Designing an antibody Fv against glutaredoxin

An asparagine in a short loop of glutaredoxin is the landmark of this site: both chains of the starting antibody hydrogen-bond to it. Around it lie a loop arginine, a stretch of strand, and helices that mix charged and hydrophobic side chains. All structures here are computer models, and the effects on binding are predicted from those models, not measured.

Target sequence: MQPVEIYSSPLCGFCHAAKRLLKQKGVNFSEINVLAQPARKSEMLKRANGRHTVPQIFVGKTHVGGYDELSALERAGKLDALLGK

Starting Fv: VH: DVQLQESGPSLVKPSQTLSLTCSVTGDDVILQSWSWIRKFPGNRLEYMGYVRISGKAVYNPSLKSRISITRDTSKNQYYLDLNSVTTEDTATYYCANYSGDYWGQGTLVTVSA VL: DIVLTQSPATLSVTPGNSVSLSCRASQSVNELLHWYQQKSHESPRLLIKYADELESGIPSRFSGSGSGTDFTLSINSVETEDFGMYFCQQLDEDHRTFGGGTKLEIK

The two are predicted to dock like this:
Amino acid sequence: MQPVEIYSSPLCGFCHAAKRLLKQKGVNFSEINVLAQPARKSEMLKRANGRHTVPQIFVGKTHVGGYDELSALERAGKLDALLGK
Amino acid sequence: DVQLQESGPSLVKPSQTLSLTCSVTGDDVILQSWSWIRKFPGNRLEYMGYVRISGKAVYNPSLKSRISITRDTSKNQYYLDLNSVTTEDTATYYCANYSGDYWGQGTLVTVSA
Amino acid sequence: DIVLTQSPATLSVTPGNSVSLSCRASQSVNELLHWYQQKSHESPRLLIKYADELESGIPSRFSGSGSGTDFTLSINSVETEDFGMYFCQQLDEDHRTFGGGTKLEIK
């Protein structure tokens, strides 16, 4: 099972949607609140290859992107394999 | 090992559409974001755009009216279509992943009457 | 557009000597800058990620530094295989741009 990390903020609707999908997959994930920890936003920018919006989702070494990307992988039947399920 | 290979015509006439294919082996094309970059005569590089894991593409603003980047996950390929080419589109075209650590070998496309 | 200005345009060096290549951005790009090498008839090769992170498989004589607008690629004790073009790239998600390049050639 690959580790999952999500960069988020409290009032982000797509962040909530992404976490809901991960919970539905039964996956534990680390949440990084970029509003509560502003230094982690600089970290996100670097890890996300210049993507500057939340959410940003990482599965192991793979940068998935935001909710649009996560949900696209789920619709394509590719998310379980990426997660290592 | 991930490998990328460009394919397509080496000569295109002005006003036509330049269409290139990048074939990806060693990775599933849906699991990354993928770019097109070109190098003009005189060693100037231009980032043309990329396609995200969602399938949405992001384009260089100067090309936005005439560029399309798409993919076919069943063939493990992604594509460049550049409409209405002129001789100024003569360049070597590269496919690469978005992180920039894997590149194809490049293909020279000449736009000439 | 974020303009990247590389200097010098051409740098002549005797193998064994060390060199530094400059890349200046028209506005801050933080640490979001890559360095590439491109030799004749080859594809670009990623050398340095995020201003200062050496890419796996790249010799340790290459190093990068800088942040914001001023960036440097250093090559300690240049070897004959190092001659070629060097490009910087800034990583804005909406419009990535490259510098004009520096040609490293034998003196």

Numbering runs sequentially along each chain, without an antibody scheme. At the start, the heavy chain covers target Val64, Glu69 and Leu73 and forms salt bridges with target Asp68 and Lys78. The light chain lies against target Leu45 and Lys46. The two meet over the target loop carrying that asparagine, Asn49, and the arginine, Arg51.

1. Light-chain p.Asp92Tyr/p.Glu93Thr removes two acids from CDR-L3. Asp92 has no lasting contact, while Glu93 lies against target His52 and forms a salt bridge with target Arg51. As a result of the pair, predicted affinity is gained, and both mutations are carried forward. Tyr92 rests against target His52 and makes a backbone hydrogen bond to it, Thr93 stays free, and heavy-chain Arg52 now reaches target Glu69. The new packing may outweigh the lost salt bridge, though neither mutation can be credited alone.

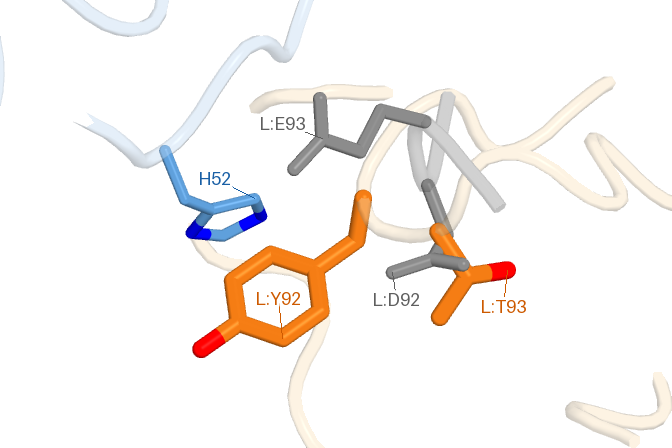
Light-chain p.Asp92Tyr/p.Glu93Thr beside target His52, with the old binder laid onto the new pose, old side chains in gray, new ones in orange and the target in blue. Here and below, any dashes link polar atoms that lie close in one sampled model; some don't hold up in repeat predictions, and the text doesn't count them.

2. Heavy-chain p.Tyr50Leu replaces a CDR-H2 ring that only grazes target Arg51. The calculations indicate that this strongly disfavors complex formation relative to the best design so far. Leu50 makes no stable contact, and heavy-chain Arg52 leaves target Glu69. So little lost contact hardly explains the penalty; the ring may support neighboring side chains.

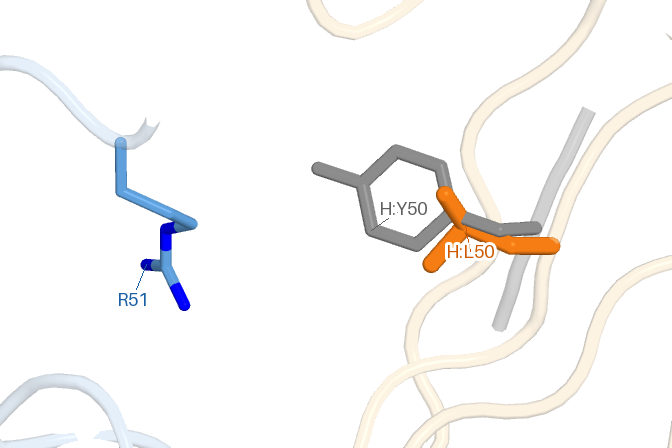
Heavy-chain p.Tyr50Leu beside target Arg51.

3. Heavy-chain p.Ser33Asp/p.Ser99Tyr changes Ser33 in CDR-H1, which has no regular partner, and Ser99 in CDR-H3, which brushes target Asn49. Once the pair is introduced, the modelled interaction strengthens, and both mutations are kept. Asp33 forms a salt bridge with target Arg51, and heavy-chain Tyr50 and Tyr98 gain hydrogen bonds to that same arginine. Tyr99 lies against target Asn49 and hydrogen-bonds to target His63. A carboxylate with hydroxyls nearby suits an arginine well, but this variant cannot separate the two mutations.

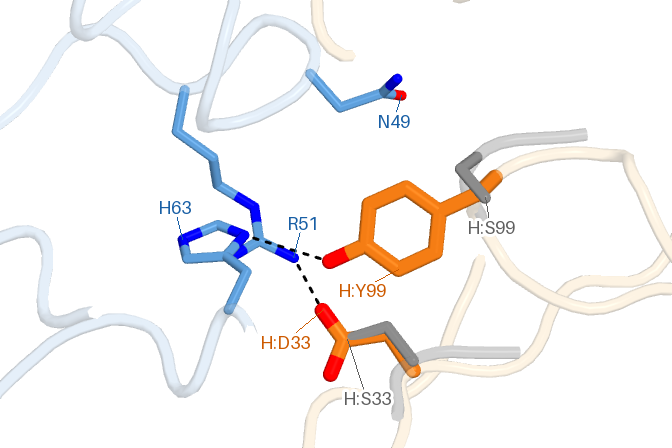
Heavy-chain p.Ser33Asp/p.Ser99Tyr with target Asn49, Arg51 and His63.

4. Light-chain p.Glu31Asp/p.Leu32Ala shortens two CDR-L1 residues. Both touch target Lys46, and Leu32 also covers target Leu45. As a result, much predicted affinity is lost, and the variant is dropped. The model gives no reliable placement, so new contacts cannot be assigned. Loss of the leucine's hydrophobic surface is a plausible cause, but only a guess here.

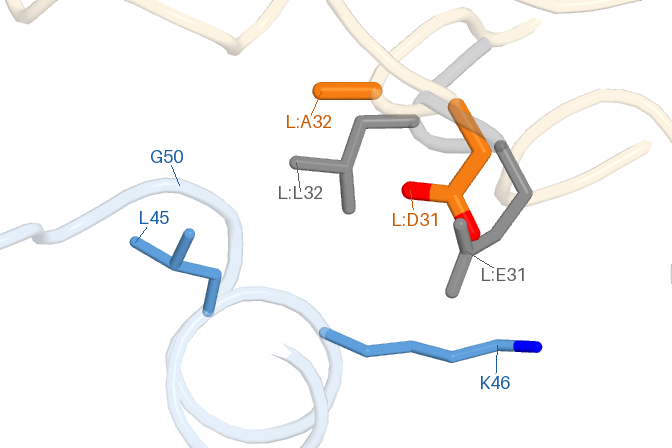
Light-chain p.Glu31Asp/p.Leu32Ala with target Leu45, Lys46 and Gly50.

5. Heavy-chain p.Tyr99Thr removes the ring that meets target Asn49 and His63. The calculations indicate that this is about neutral toward complex formation, so Tyr99 stays. Thr99 only skims target Asn49, and heavy-chain Tyr98 loses its hydrogen bond to target Arg51. The lost contacts therefore seem dispensable, which points indirectly to Asp33 as the more useful half of variant 3.

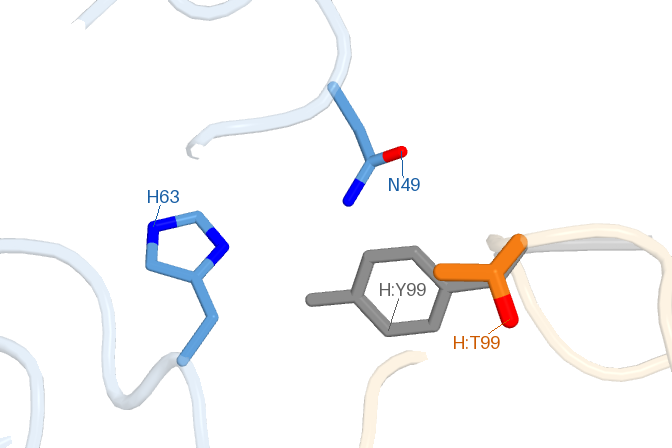
Heavy-chain p.Tyr99Thr with target Asn49 and His63.

6. Heavy-chain p.Tyr99Lys/light-chain p.Glu31Lys replaces that same tyrosine along with the glutamate lying against target Lys46. Once both lysines are introduced, the predicted interaction persists essentially unaltered, and neither is adopted. Lys99 grazes target Asn49 and Lys61, while Lys31 finds no partner. The bond from heavy-chain Tyr98 to target Arg51 goes again, light-chain Leu32 leaves target Lys46, and light-chain Tyr92 loses a contact it had with target Leu45. Unless opposing effects cancel, both positions seem to tolerate a flexible, charged side chain.

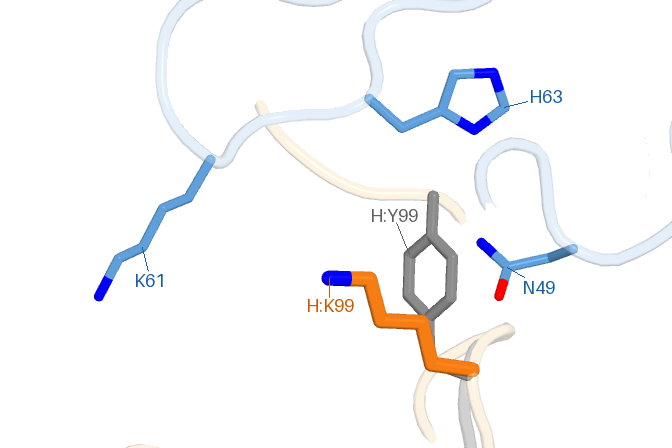
Heavy-chain p.Tyr99Lys with target Asn49, Lys61 and His63.

7. Light-chain p.Leu32Gly strips away the side chain covering target Leu45 and Lys46. As a result, computed affinity falls sharply, and the leucine is retained. Gly32 holds no contact, light-chain Tyr92 leaves target Leu45, and heavy-chain Tyr98 disengages from target Arg51. The leucine probably seats this loop on the target helix, whereas glycine leaves a gap and loosens the backbone. That reading also fits the alanine in variant 4.

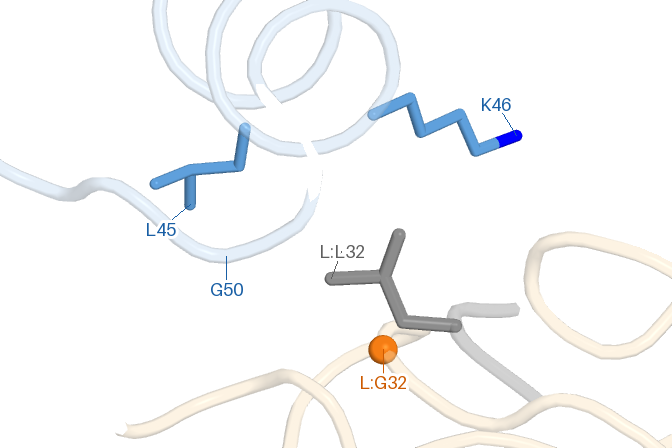
Light-chain p.Leu32Gly with target Leu45, Lys46 and Gly50.

8. Heavy-chain p.Ser54Ala/light-chain p.Asn30Gln alters CDR-H2 and CDR-L1. Ser54 sits against target Asp68 and Glu69, hydrogen-bonding to the latter, while Asn30 just reaches target Leu45. The calculations indicate that the pair disfavors complex formation, and it is set aside. Ala54 keeps the packing without the bond, and Gln30 brushes target Ser42 and Leu45. Heavy-chain Arg52 trades its packing against target Arg51 and Glu69 for a salt bridge with Glu69, and heavy-chain Tyr50 loses its bond to target Arg51. The missing serine hydroxyl may prompt this rearrangement, though the glutamine could contribute.

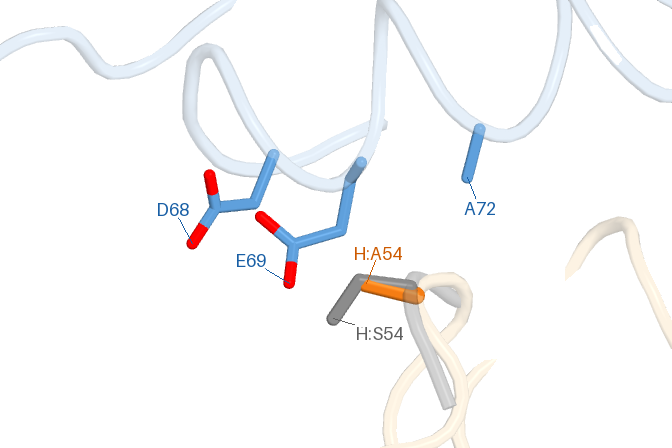
Heavy-chain p.Ser54Ala with target Asp68, Glu69 and Ala72.

9. Heavy-chain p.Ser54His/light-chain p.Tyr50Phe changes the same serine and a CDR-L2 tyrosine that hydrogen-bonds to target Asn49 and the backbone of target Lys46. Once these are introduced, the modelled interaction weakens greatly, and neither is kept. His54 still lies against target Asp68 and Glu69, and Phe50 against target Lys46, but both positions lose their hydrogen bonds. Heavy-chain Arg52 and Tyr50 change contacts as in variant 8. Packing alone seems a poor substitute for these hydroxyls, although the cost cannot be divided between them.

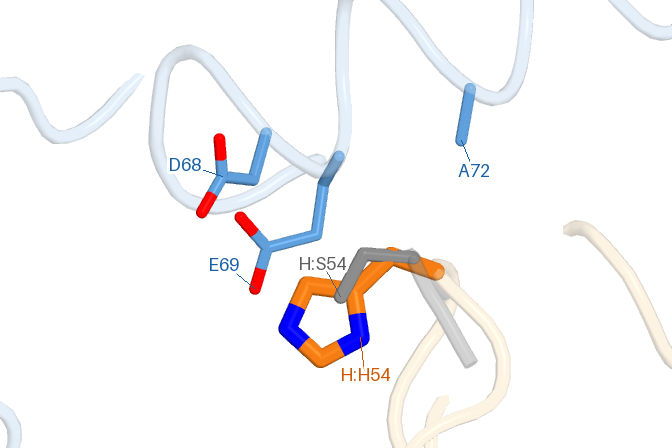
Heavy-chain p.Ser54His with target Asp68, Glu69 and Ala72.

10. Heavy-chain p.Ser54Asn/light-chain p.Leu91Phe replaces the serine bonded to target Glu69 and a CDR-L3 leucine that skims target Asn49 and Gly50. As a result, predicted affinity drops far below that of the best design so far. Asn54 keeps the bond to target Glu69 but leaves Asp68, Phe91 presses against target Asn49, and heavy-chain Leu31 reaches target Leu82. The rearrangement around target Arg51 recurs, as it has with each replacement of this serine. Both its small size and its hydroxyl may matter, though the phenylalanine could also crowd the target loop.

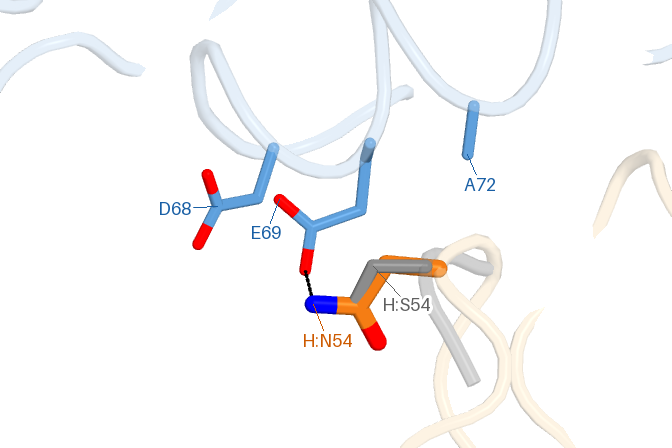
Heavy-chain p.Ser54Asn with target Asp68, Glu69 and Ala72.

11. Light-chain p.Glu53Trp replaces the CDR-L2 acid that forms a salt bridge with target Lys46. The calculations indicate that this disfavors complex formation, so Glu53 remains. Trp53 finds no lasting contact, heavy-chain Tyr50 and Tyr98 lose their bonds to target Arg51, and light-chain Tyr92 leaves target Leu45. Charge pairing apparently does something here that a large ring cannot.

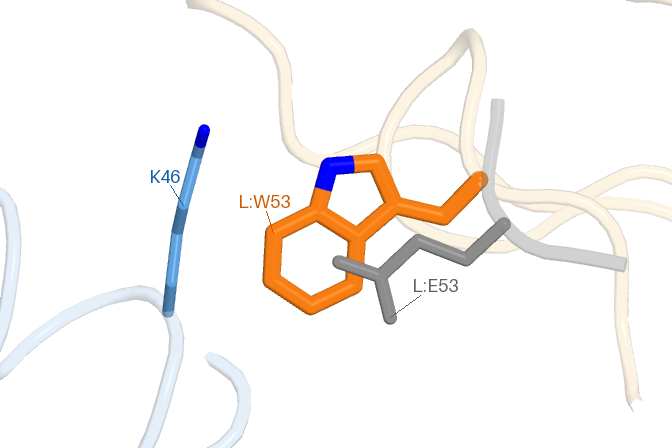
Light-chain p.Glu53Trp beside target Lys46.

12. Heavy-chain p.Asp28Thr/p.Tyr50Arg replaces the CDR-H1 acid paired with target Lys78 and the tyrosine bonded to target Arg51. Once both are introduced, the predicted interaction weakens severely, and the variant is discarded. Thr28 loses touch with the target, while Arg50 puts a positive charge beside target Arg51. Heavy-chain Tyr98 shifts from target Arg51 toward Ala48 and His63, and heavy-chain Arg52 leaves target Glu69. A lost salt bridge and added repulsion are both likely costs, in unknown proportion.

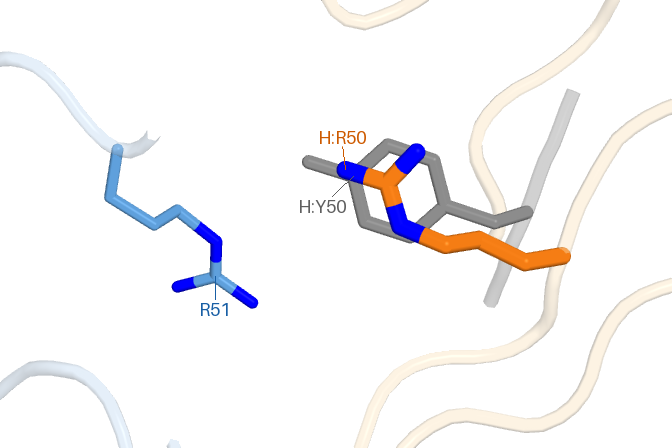
Heavy-chain p.Tyr50Arg beside target Arg51.

13. Light-chain p.Leu32Phe/p.Tyr92His changes two residues that share target Leu45, with Leu32 also touching target Lys46 and Tyr92 holding target His52. As a result, a great deal of computed affinity is lost, and the best design so far stands. Phe32 touches target Leu45, Lys46 and Gly50, but His92 has no stable contact. Heavy-chain Tyr50 and Arg52 lose their bond and packing with target Arg51, and heavy-chain Tyr98 its bond to the target Asn49 backbone. The phenylalanine may wedge the surfaces apart, the smaller histidine may fail to replace the tyrosine, or both.

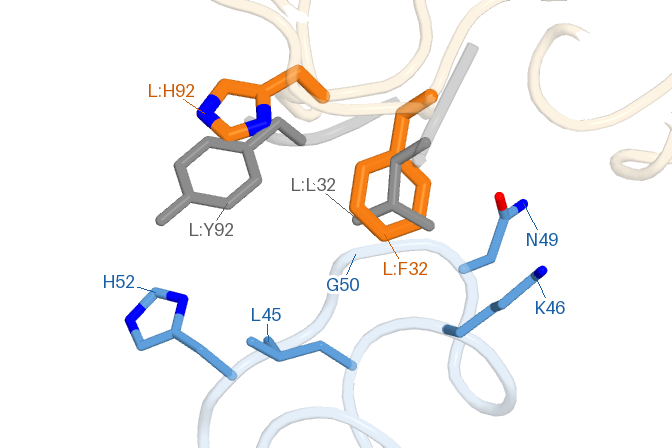
Light-chain p.Leu32Phe/p.Tyr92His with target Leu45, Lys46, Asn49, Gly50 and His52.

14. Light-chain p.Glu31Tyr puts a ring in place of the glutamate resting against target Lys46. The calculations indicate that this strongly disfavors complex formation, and it is not kept. Tyr31 still touches target Lys46 and adds a hydrogen bond to the backbone of target Ser42. Light-chain Leu32 and Tyr92 lose the same packing as in variant 6, and heavy-chain Tyr50 loses its bond to target Arg51. Since variant 6 gives up both that packing and the negative charge without evident cost, the contacts explain this poorly. A rigid ring may be harder to accommodate than a flexible lysine.

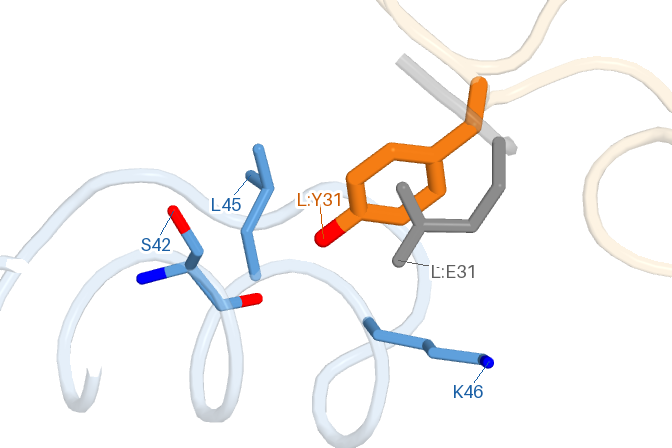
Light-chain p.Glu31Tyr with target Ser42, Leu45 and Lys46.

15. Light-chain p.Leu91Thr replaces the leucine that lightly touches target Asn49 and Gly50. Once it is introduced, the predicted interaction strengthens greatly, and the mutation is kept. Thr91 fits against target Asn49 and hydrogen-bonds to it, while light-chain Tyr50 gives up its own bond to that residue. Heavy-chain Tyr98 and Tyr99 gain bonds to the backbone of target Ala48 and Arg47, respectively, and Tyr99 settles against target His63. A small polar side chain probably satisfies the asparagine's amide and lets the loop sit closer, which neither leucine nor the phenylalanine of variant 10 would do.

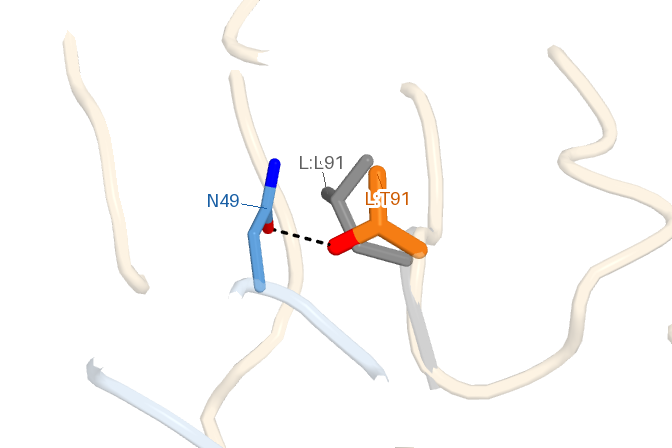
Light-chain p.Leu91Thr beside target Asn49.

Variant 15 is the best design overall and is predicted to bind far better than the start. It carries heavy-chain p.Ser33Asp/p.Ser99Tyr and light-chain p.Leu91Thr/p.Asp92Tyr/p.Glu93Thr.

Final Fv: VH: DVQLQESGPSLVKPSQTLSLTCSVTGDDVILQDWSWIRKFPGNRLEYMGYVRISGKAVYNPSLKSRISITRDTSKNQYYLDLNSVTTEDTATYYCANYYGDYWGQGTLVTVSA VL: DIVLTQSPATLSVTPGNSVSLSCRASQSVNELLHWYQQKSHESPRLLIKYADELESGIPSRFSGSGSGTDFTLSINSVETEDFGMYFCQQTYTDHRTFGGGTKLEIK

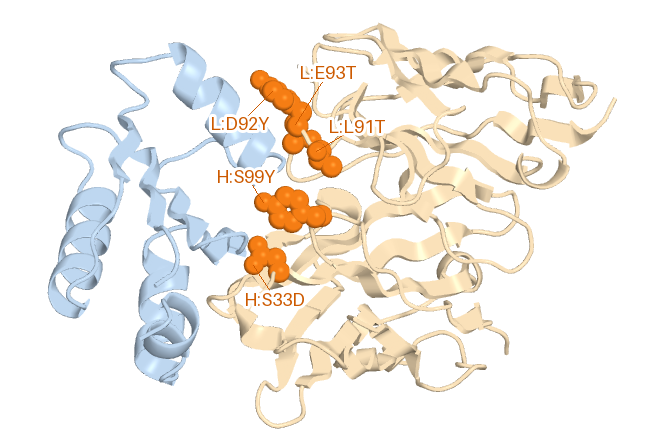
The whole final complex, with glutaredoxin in pale blue, the Fv in pale orange and the side chains that differ from the start as orange spheres.

The predictions favor a binder that surrounds the target loop with closely fitting polar groups. For target Asn49, that means a small hydrogen-bonding residue at light-chain 91, with light-chain His34 alongside and heavy-chain Tyr98 and light-chain Arg96 holding the loop backbone. For target Arg51, it means tyrosine at heavy-chain 50 and probably an acid at heavy-chain 33.

On one flank, the models favor leucine at light-chain 32 over target Leu45 and Lys46, an acid at light-chain 53 for that lysine, and probably tyrosine at light-chain 92 against target His52. On the other, they favor keeping heavy-chain Ser54 at target Glu69 and heavy-chain Asp28 at target Lys78, though both conclusions rest on paired mutations. Heavy-chain Ile30 and Ile53 cover the hydrophobic patch around target Leu73, and heavy-chain Lys56 pairs with target Asp68, but these are never varied. Heavy-chain 99 appears tolerant.

The predictions argue against glycine at light-chain 32, leucine at heavy-chain 50, and large rings at light-chain 31 or 53. Less directly, they also disfavor bulk beside target Asn49 and added positive charge beside target Arg51.